# Substitutions in a minibinder against a Clostridium IrrE N-terminal-like domain-containing protein

Target sequence: MGYERIVKNANEIIQTFGTKDPFIISEKLGIPIIYREYGSAIKGYCIKIFDKLHIVINSNFNLKAQKIICAHELGHALLHTEFLHPIFTASFDEGGNSELEHEANIFALALLLDEKSLNIKISDMSNYLIMGIFNDNLKI

Starting binder, 86 residues: MSKKFKYPVSDVPKEVIEEAEEKSEENPEYIDEYIKGVISYIDFLNSLLDKLDEDEDPDTVEELEEDIEEWEKVLKELRRIRRRLR

A model of the two together, with the target as the first chain:
Amino acid sequence: MGYERIVKNANEIIQTFGTKDPFIISEKLGIPIIYREYGSAIKGYCIKIFDKLHIVINSNFNLKAQKIICAHELGHALLHTEFLHPIFTASFDEGGNSELEHEANIFALALLLDEKSLNIKISDMSNYLIMGIFNDNLKI
Amino acid sequence: MSKKFKYPVSDVPKEVIEEAEEKSEENPEYIDEYIKGVISYIDFLNSLLDKLDEDEDPDTVEELEEDIEEWEKVLKELRRIRRRLR
């Protein structure tokens, strides 16, 4: 799936549910959210048990960070269920499949930010640029 | 500063057991899928634990160990349900 299609999918989800809030979107999609108190090495992950997806979020991060983490894991839940079993996203800066992580970050950014407020298309952004935007907000 | 989420926290281990029991009464083969899923999750949690140094991040190691213990109990209960279905 190309990055432009991922941005389009995020926009369609916003239109369908009338919100950009990844927690409300997850609820409407029937994706339960589980909270754990990990150290900073684990931001969150997505798991599938039988036919039901779950998002795990490290609640030691502040609420802005939790929104970013939730949007990222929602990206995996919607885009990557057929490629991962169980779906694993390491919240470590290293260790994950960089292409799948880039796709989840494109989805997360498209969900959380208005593309009109940017000087560059989200679909053209490198993962390093997106992570630069997110990292200012991913602290405990 | 509150780190609590404004949305409800669910008891997922209990919900998995209840859902597995309910669905497997109509389709007994589904219990094996629940067992596979829980085994896979436990394996994933162990892989996260293997990447951590207890001396550097003891709280995360402890939390992961507690999660693994909780889901091993879920696995035991799912296996008990499977024996009852057979």

The site on this IrrE-like protein offers hydrophobic and aromatic side chains, including target Phe23, Tyr38, Tyr45, Ile49 and Phe50, alongside charged target Arg36 and Asp51. The binder meets it with an N-terminal loop and three helices. Below, residues belong to the binder unless marked as the target's.

All structures and binding outcomes here are computed, not measured. Each trial is compared with the reference, the best design so far, and its substitutions are carried forward only where stated.

Trial 1. Will Val12 to Ala and Leu52 to Phe let the binder engage the target more strongly? Result: Yes, stronger binding is predicted, and both are carried forward. Ala12 keeps its contact with target Ile34 but loses target His54. Phe52, also in a loop, rests against target Ala41 and Ile42, which leucine only grazed, and Glu19 gains a salt bridge to target Lys52. The ring may fill that patch better, though neither substitution is tested alone.

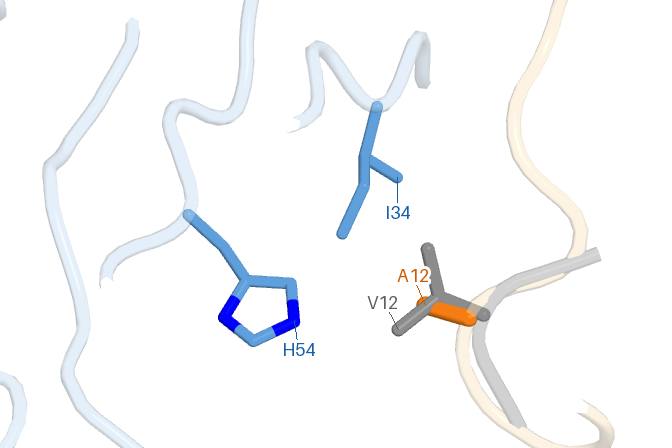
Val12 to Ala beside target Ile34 and His54, with the old side chain gray, the new one orange and target residues blue. In every panel, a dashed line is a polar contact in that particular model; the discussion ignores those that don't recur across predictions.

Trial 2. Do Lys3 to Tyr, Glu19 to Gln and Glu63 to Lys improve binding, or are they a liability? Result: They are a large predicted liability. Gln19, in helix 1, gives up the salt bridge to target Lys52. Lys63, in helix 3, keeps target Tyr38 but loses target Arg36 and Glu37, perhaps repelled by the arginine. Tyr3 finds no lasting contact.

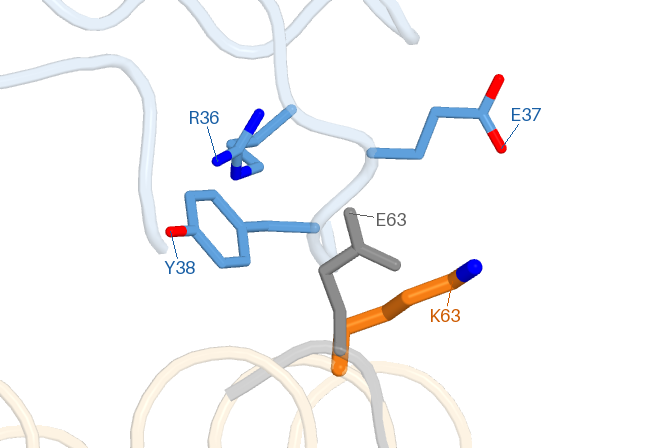
Glu63 to Lys beside target Arg36, Glu37 and Tyr38.

Trial 3. In which direction do Asp57 to Pro and Asp67 to Glu shift affinity? Result: Sharply downward, by prediction. In the reference, Asp67 of helix 3 forms a salt bridge with target Arg36 and a hydrogen bond with target Tyr38. The variant cannot be placed reliably. The longer acid may fit poorly, or proline may distort the preceding loop.

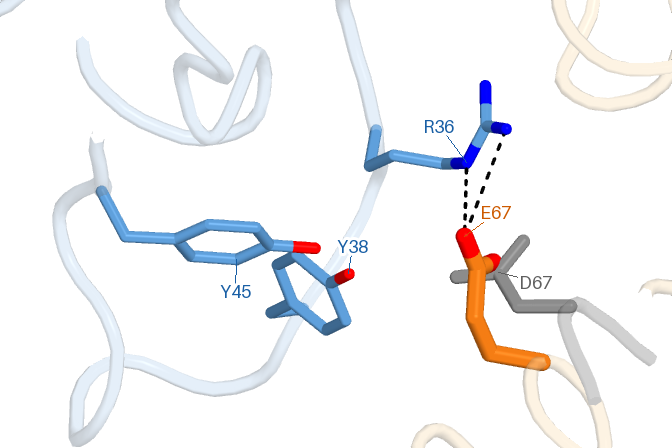
Asp67 to Glu near target Arg36, Tyr38 and Tyr45.

Trial 4. What is the effect of Lys3 to Trp, Lys23 to Tyr and Tyr41 to Leu? Result: Very unfavourable for modelled binding, with no dependable complex. Tyrosine cannot reproduce the salt bridge from Lys23 to target Asp51. Leucine lacks both the hydroxyl and the ring of Tyr41, which hydrogen-bonds to target Tyr45 and lies against target Ile47. Either loss could matter.

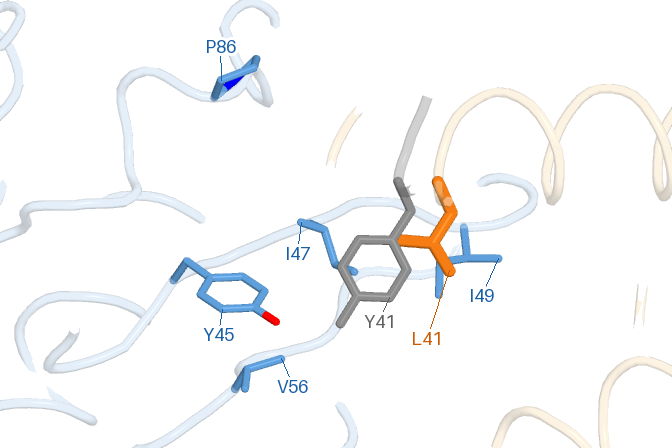
Tyr41 to Leu among target Tyr45, Ile47, Ile49, Val56 and Pro86.

Trial 5. Would a variant with Pro8 to Arg and Glu63 to Asp be preferred? Result: No, the reference is predicted to bind better. Arg8 only brushes target Tyr35, while the shorter Asp63 trades target Arg36 and Glu37 for a hydrogen bond to the backbone of target Gly39. The binder shifts and Lys23 loses its salt bridge, which may outweigh the new contacts with target Phe50 and Ile49.

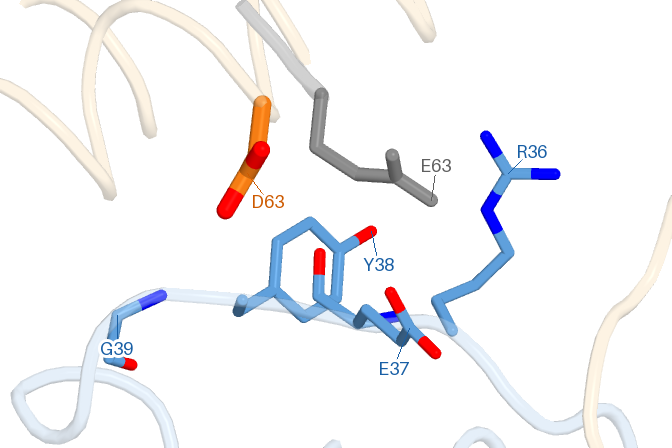
Glu63 to Asp with target Arg36, Glu37, Tyr38 and Gly39.

Trial 6. What is the verdict on Phe5 to Leu, Lys6 to Phe and Glu33 to Val? Result: Highly detrimental to predicted binding. In the reference, Phe5 sits against target Tyr35 and Ser59, and Glu33 of helix 2 against target Phe50. The variant's placement is uncertain, so the lost ring at position 5 and valine's weak helix preference are only possible causes.

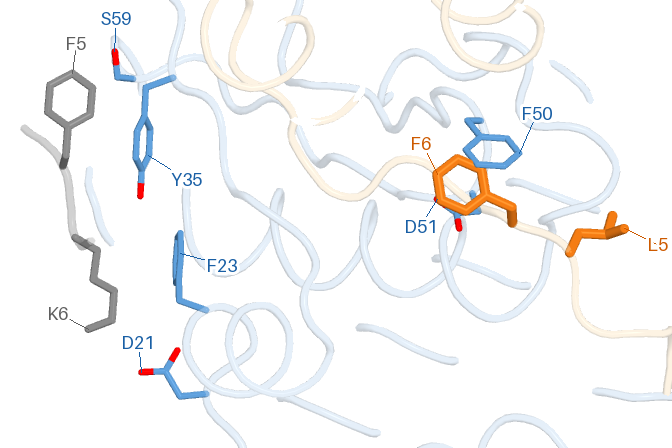
Phe5 to Leu and Lys6 to Phe laid onto the earlier pose, with target residues including Phe23, Tyr35 and Ser59.

Trial 7. Will Tyr34 to Phe, Phe52 to Val and Asp59 to Asn strengthen engagement? Result: No, predicted binding is about as strong, and the reference stays. Phe34 still meets target Phe50, suggesting that the hydroxyl is dispensable. Val52 keeps target Ala41 but loses target Ile42, which Leu64 picks up, possibly in compensation. Asn59 remains peripheral.

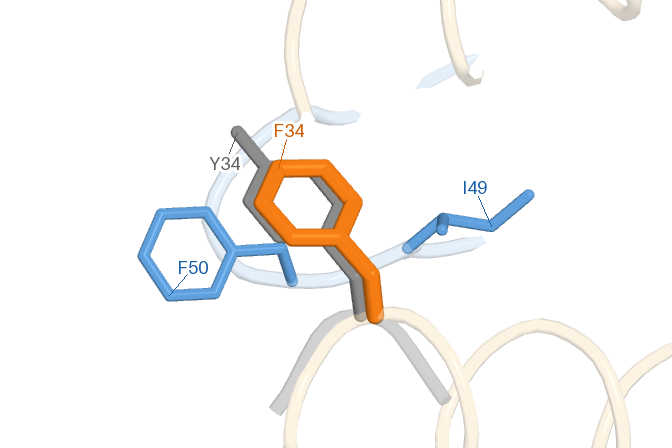
Tyr34 to Phe beside target Ile49 and Phe50.

Trial 8. Are Val16 to Trp and Glu33 to Trp an improvement or a liability? Result: A severe liability is predicted. Val16 and Glu33 lie against target Ile49 and Phe50, respectively, whereas the variant yields no trustworthy arrangement. Two bulky indoles may crowd these neighbouring target residues.

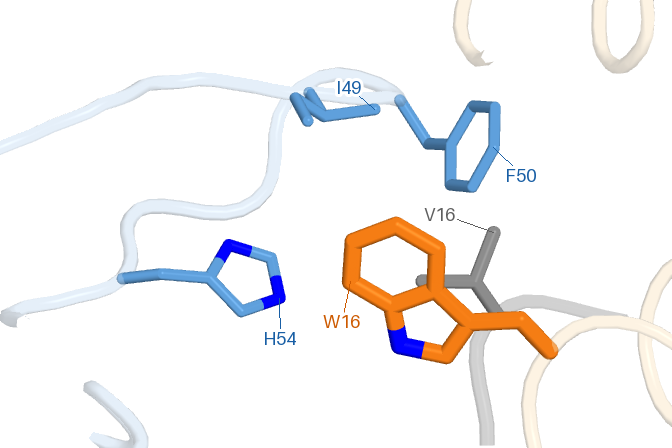
Val16 to Trp near target Ile49, Phe50 and His54.

Trial 9. Which way does affinity move with Lys6 to Ile, Tyr30 to Leu and Glu63 to Ser? Result: Downward; a large drop is expected. Ile6 gains target Phe23, and Ser63 hydrogen-bonds to the backbone of target Glu37. However, Leu30 loses target Phe50 and the binder shifts, separating Ala12 from target Ile34 and Val16 from target Ile49. The local gains seem insufficient to offset this.

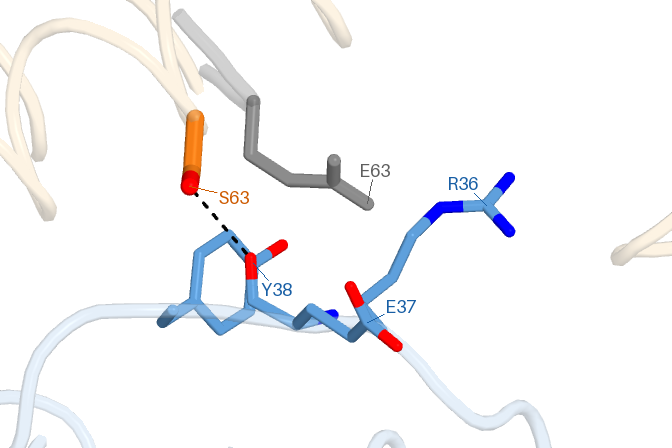
Glu63 to Ser beside target Arg36, Glu37 and Tyr38.

Trial 10. How do Glu19 to Leu, Tyr30 to Leu and Asp67 to Tyr affect binding? Result: Unfavourably; computed binding suffers greatly. No reliable complex emerges. The new side chains cannot form the salt bridges to target Lys52 and Arg36, and an aromatic partner of target Phe50 is gone. Tyrosine may also be too large for position 67.

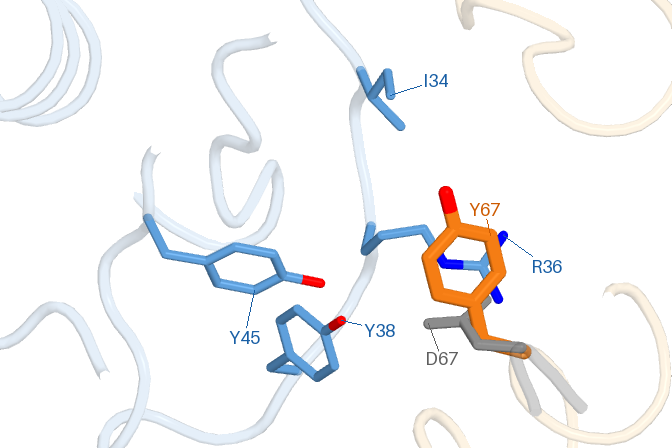
Asp67 to Tyr among target Ile34, Arg36, Tyr38 and Tyr45.

Trial 11. Would Lys23 to Tyr, Glu33 to Phe and Leu48 to Arg be preferred over the reference? Result: No, the reference is expected to bind far better. The variant has no well-defined placement. It removes the charge paired with target Asp51, adds bulk beside target Phe50 and puts a charge near target Ile42 and Tyr45, any of which might hurt.

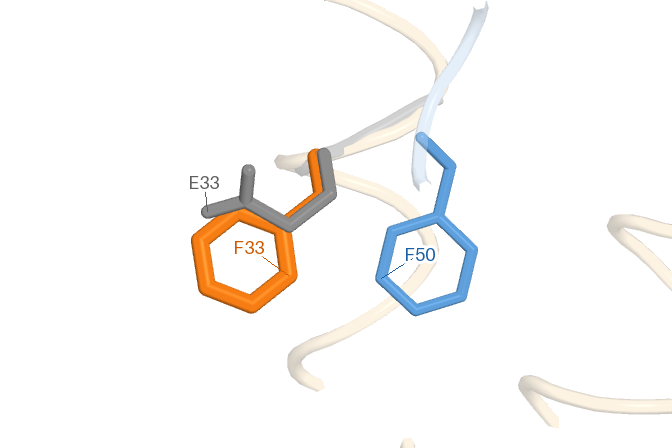
Glu33 to Phe laid onto the earlier pose, beside target Phe50.

Trial 12. What is the verdict on Lys4 to Ser, Val9 to Ile and Glu33 to Met? Result: Strongly detrimental, by prediction. Ser4 loses lysine's hydrogen bond to target Asn60. Ile9 gains contact with target Tyr35 as Phe5 loses it, and Met33 still meets target Phe50. These modest changes do not readily explain so large a drop.

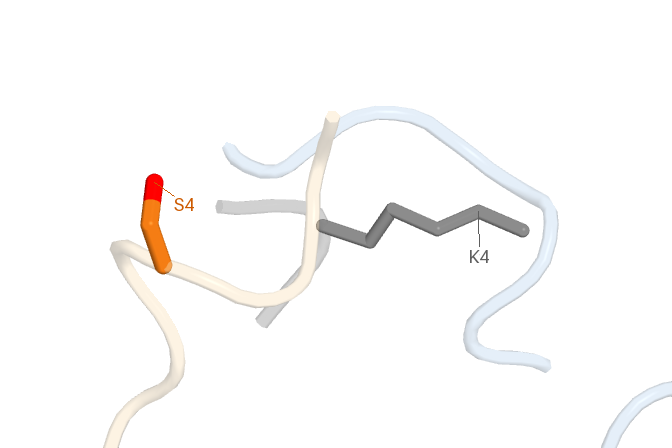
Lys4 to Ser, with the old binder laid onto the new pose.

Trial 13. Will Tyr7 to Leu, Phe44 to Ile and Leu48 to Glu make the binder hold more strongly? Result: No, much less strongly in the model, which cannot settle on a complex. In the reference, Tyr7 hydrogen-bonds to target Asp21 and covers target Phe23 and Ile24, while Phe44 leans on target Tyr45. Losing both rings while adding an acid beside a largely nonpolar patch plausibly weakens the packing.

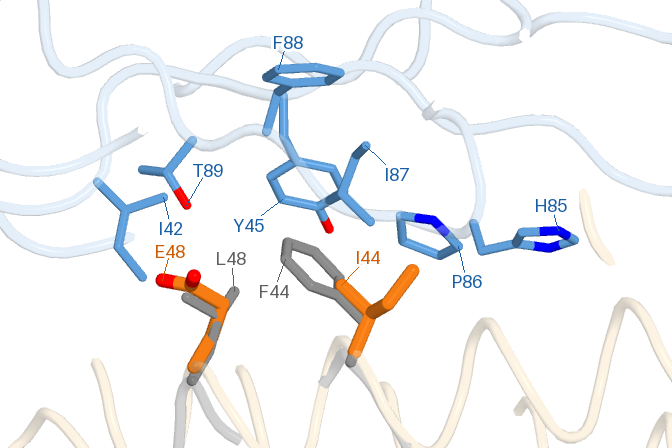
Phe44 to Ile and Leu48 to Glu laid onto the earlier pose, with target residues including Ile42, Tyr45, Phe88 and Thr89.

Trial 14. Do Lys23 to Gln and Leu45 to Phe help binding, or hinder it? Result: They are predicted to hinder it greatly, leaving the binding geometry uncertain. Neutral glutamine cannot form the salt bridge to target Asp51. Leu45 only skims target Tyr38 and Tyr45, so a ring there might instead disturb the binder's own helix packing.

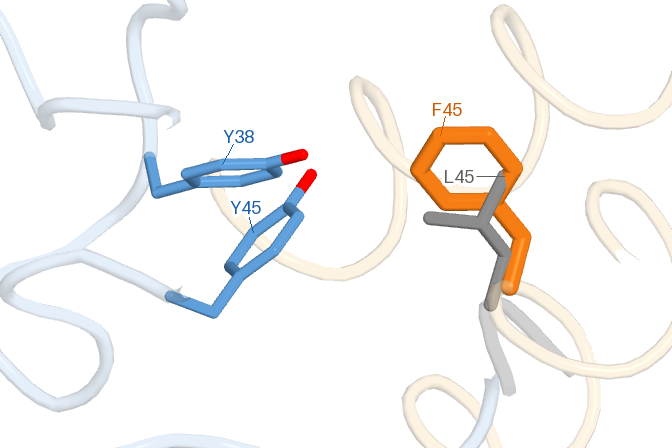
Leu45 to Phe near target Tyr38 and Tyr45.

Trial 15. In which direction do Lys51 to Arg, Glu63 to Gly and Asp67 to Ser shift affinity? Result: Upward; predicted affinity rises, and this variant becomes the reference. Ser67 keeps the hydrogen bond to target Tyr38 but loses the salt bridge to target Arg36. Gly63 makes little contact and Arg51 none that persists, while Leu64 gains target Ile42. With mostly losses, the contacts leave the improvement unexplained.

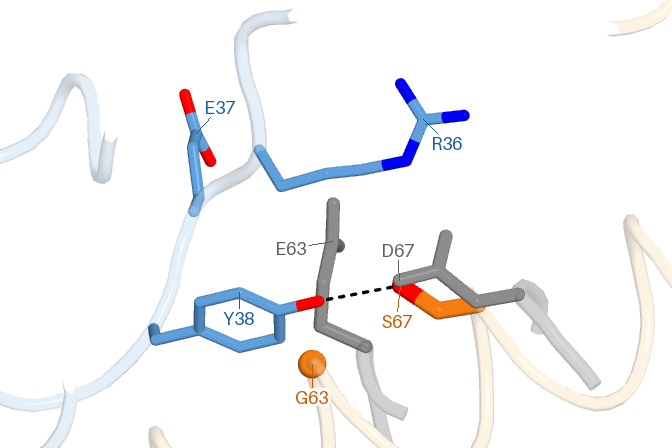
Asp67 to Ser and Glu63 to Gly beside target Arg36, Glu37 and Tyr38.

Trial 16. What is the effect of Lys6 to Met, Val9 to Gly and Ser67 to Asp? Result: Favourable; modelled binding improves, and all three are carried forward. Where lysine had no stable contact, Met6 lies against target Phe23 and Leu63, a patch suited to its flexible, nonpolar chain. The backbones of Met6 and Lys4 hydrogen-bond to target Gln66, and Phe5 regains target Tyr35 and Ser59, perhaps helped by the flexibility of Gly9. Asp67 restores the salt bridge to target Arg36, so either region could account for the gain.

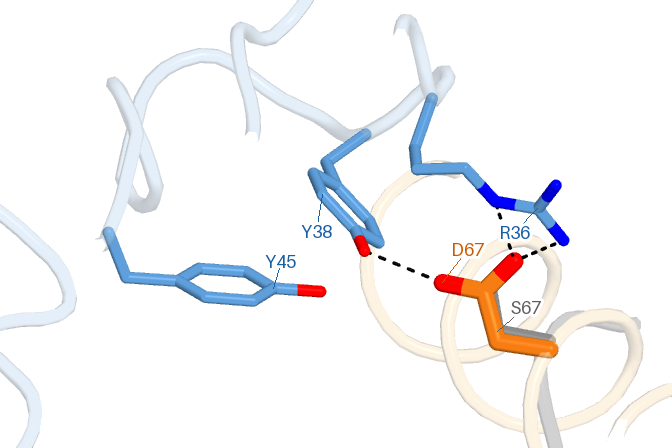
Ser67 to Asp near target Arg36, Tyr38 and Tyr45.

Trial 17. Would a variant with Ser47 to Lys and Asp57 to Glu be preferred? Result: No, the reference has better computed binding. Position 47 makes no lasting target contact either way. Glu57 grazes target Ala41 but no longer target Gly39, and Leu48 gains target Ile42. The contacts offer no clear cause.

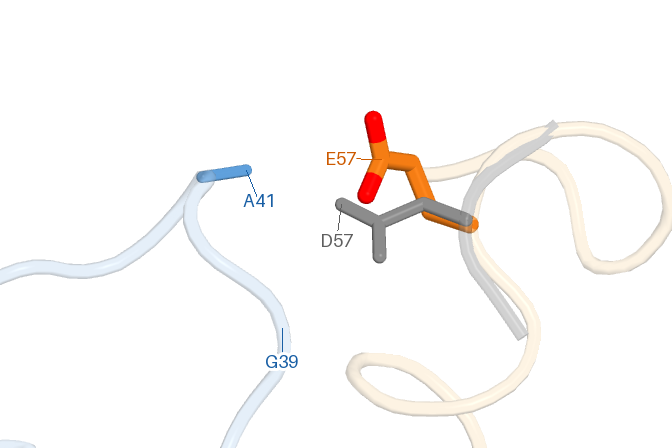
Asp57 to Glu beside target Gly39 and Ala41.

Trial 18. What is the verdict on Val16 to Tyr, Glu33 to Gly and Asp55 to Glu? Result: Very detrimental to expected binding. Tyr16 loses target Ile49, Gly33 scarcely reaches target Phe50, and Glu55 stays out of contact. The Lys23 salt bridge also disappears, as does the packing of Tyr30 with target Phe50 and Tyr41 with target Tyr45. Bulk in helix 1 or a loosened helix 2 may unsettle this whole face.

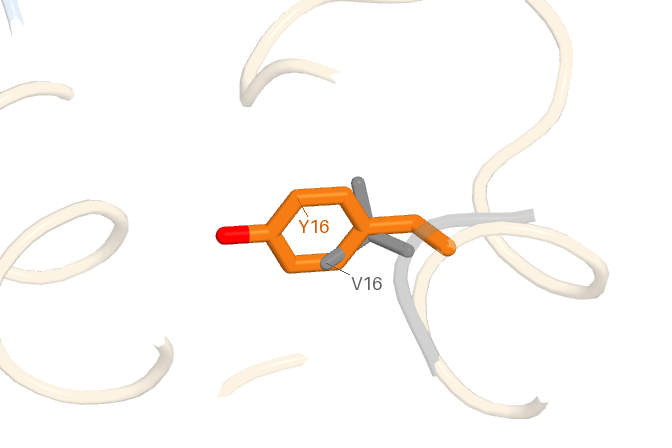
Val16 to Tyr, with the old binder laid onto the new pose.

The best design comes from trial 16 and is predicted to bind far better than the start. It carries Lys6 to Met, Val9 to Gly, Val12 to Ala, Lys51 to Arg, Leu52 to Phe and Glu63 to Gly.

Final sequence: MSKKFMYPGSDAPKEVIEEAEEKSEENPEYIDEYIKGVISYIDFLNSLLDRFDEDEDPDTVEGLEEDIEEWEKVLKELRRIRRRLR

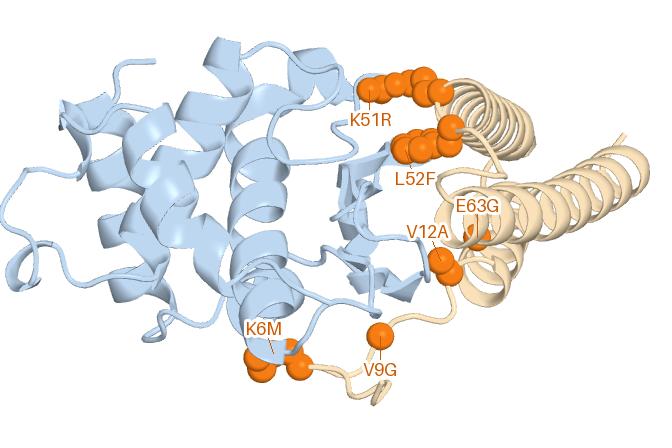
The final complex, with the target pale blue, the binder pale orange and side chains that differ from the start as orange spheres.

What does this target want from a binder? Since substitutions come in groups, preferences at single positions are inferences. The predictions favour an aromatic face on helix 2, with Tyr30 and a ring at position 34 against target Phe50, and Tyr41 and Phe44 against target Tyr45. Compact Val16 and aromatic Trp71 cover target Ile49, while nonpolar residues at 52 and 64 meet the patch around target Ile42. In the N-terminal loop, they favour Phe5, Met6 and Tyr7 across target Tyr35, Leu63 and Phe23.

They also favour complementary charges: Lys23 with target Asp51, Glu19 with target Lys52, and Asp67 and Glu70 with target Arg36. Position 67 appears to suit a short side chain that hydrogen-bonds to target Tyr38, whereas position 63 can do without a side chain. The predictions argue against large rings at 16 or 67, aliphatic replacements for the aromatics at 5, 7, 30, 41 and 44, and removing the charge at 19 or 23. Glu33 is also best kept, since every variant replacing it is predicted to bind far worse, although its contacts do not show why.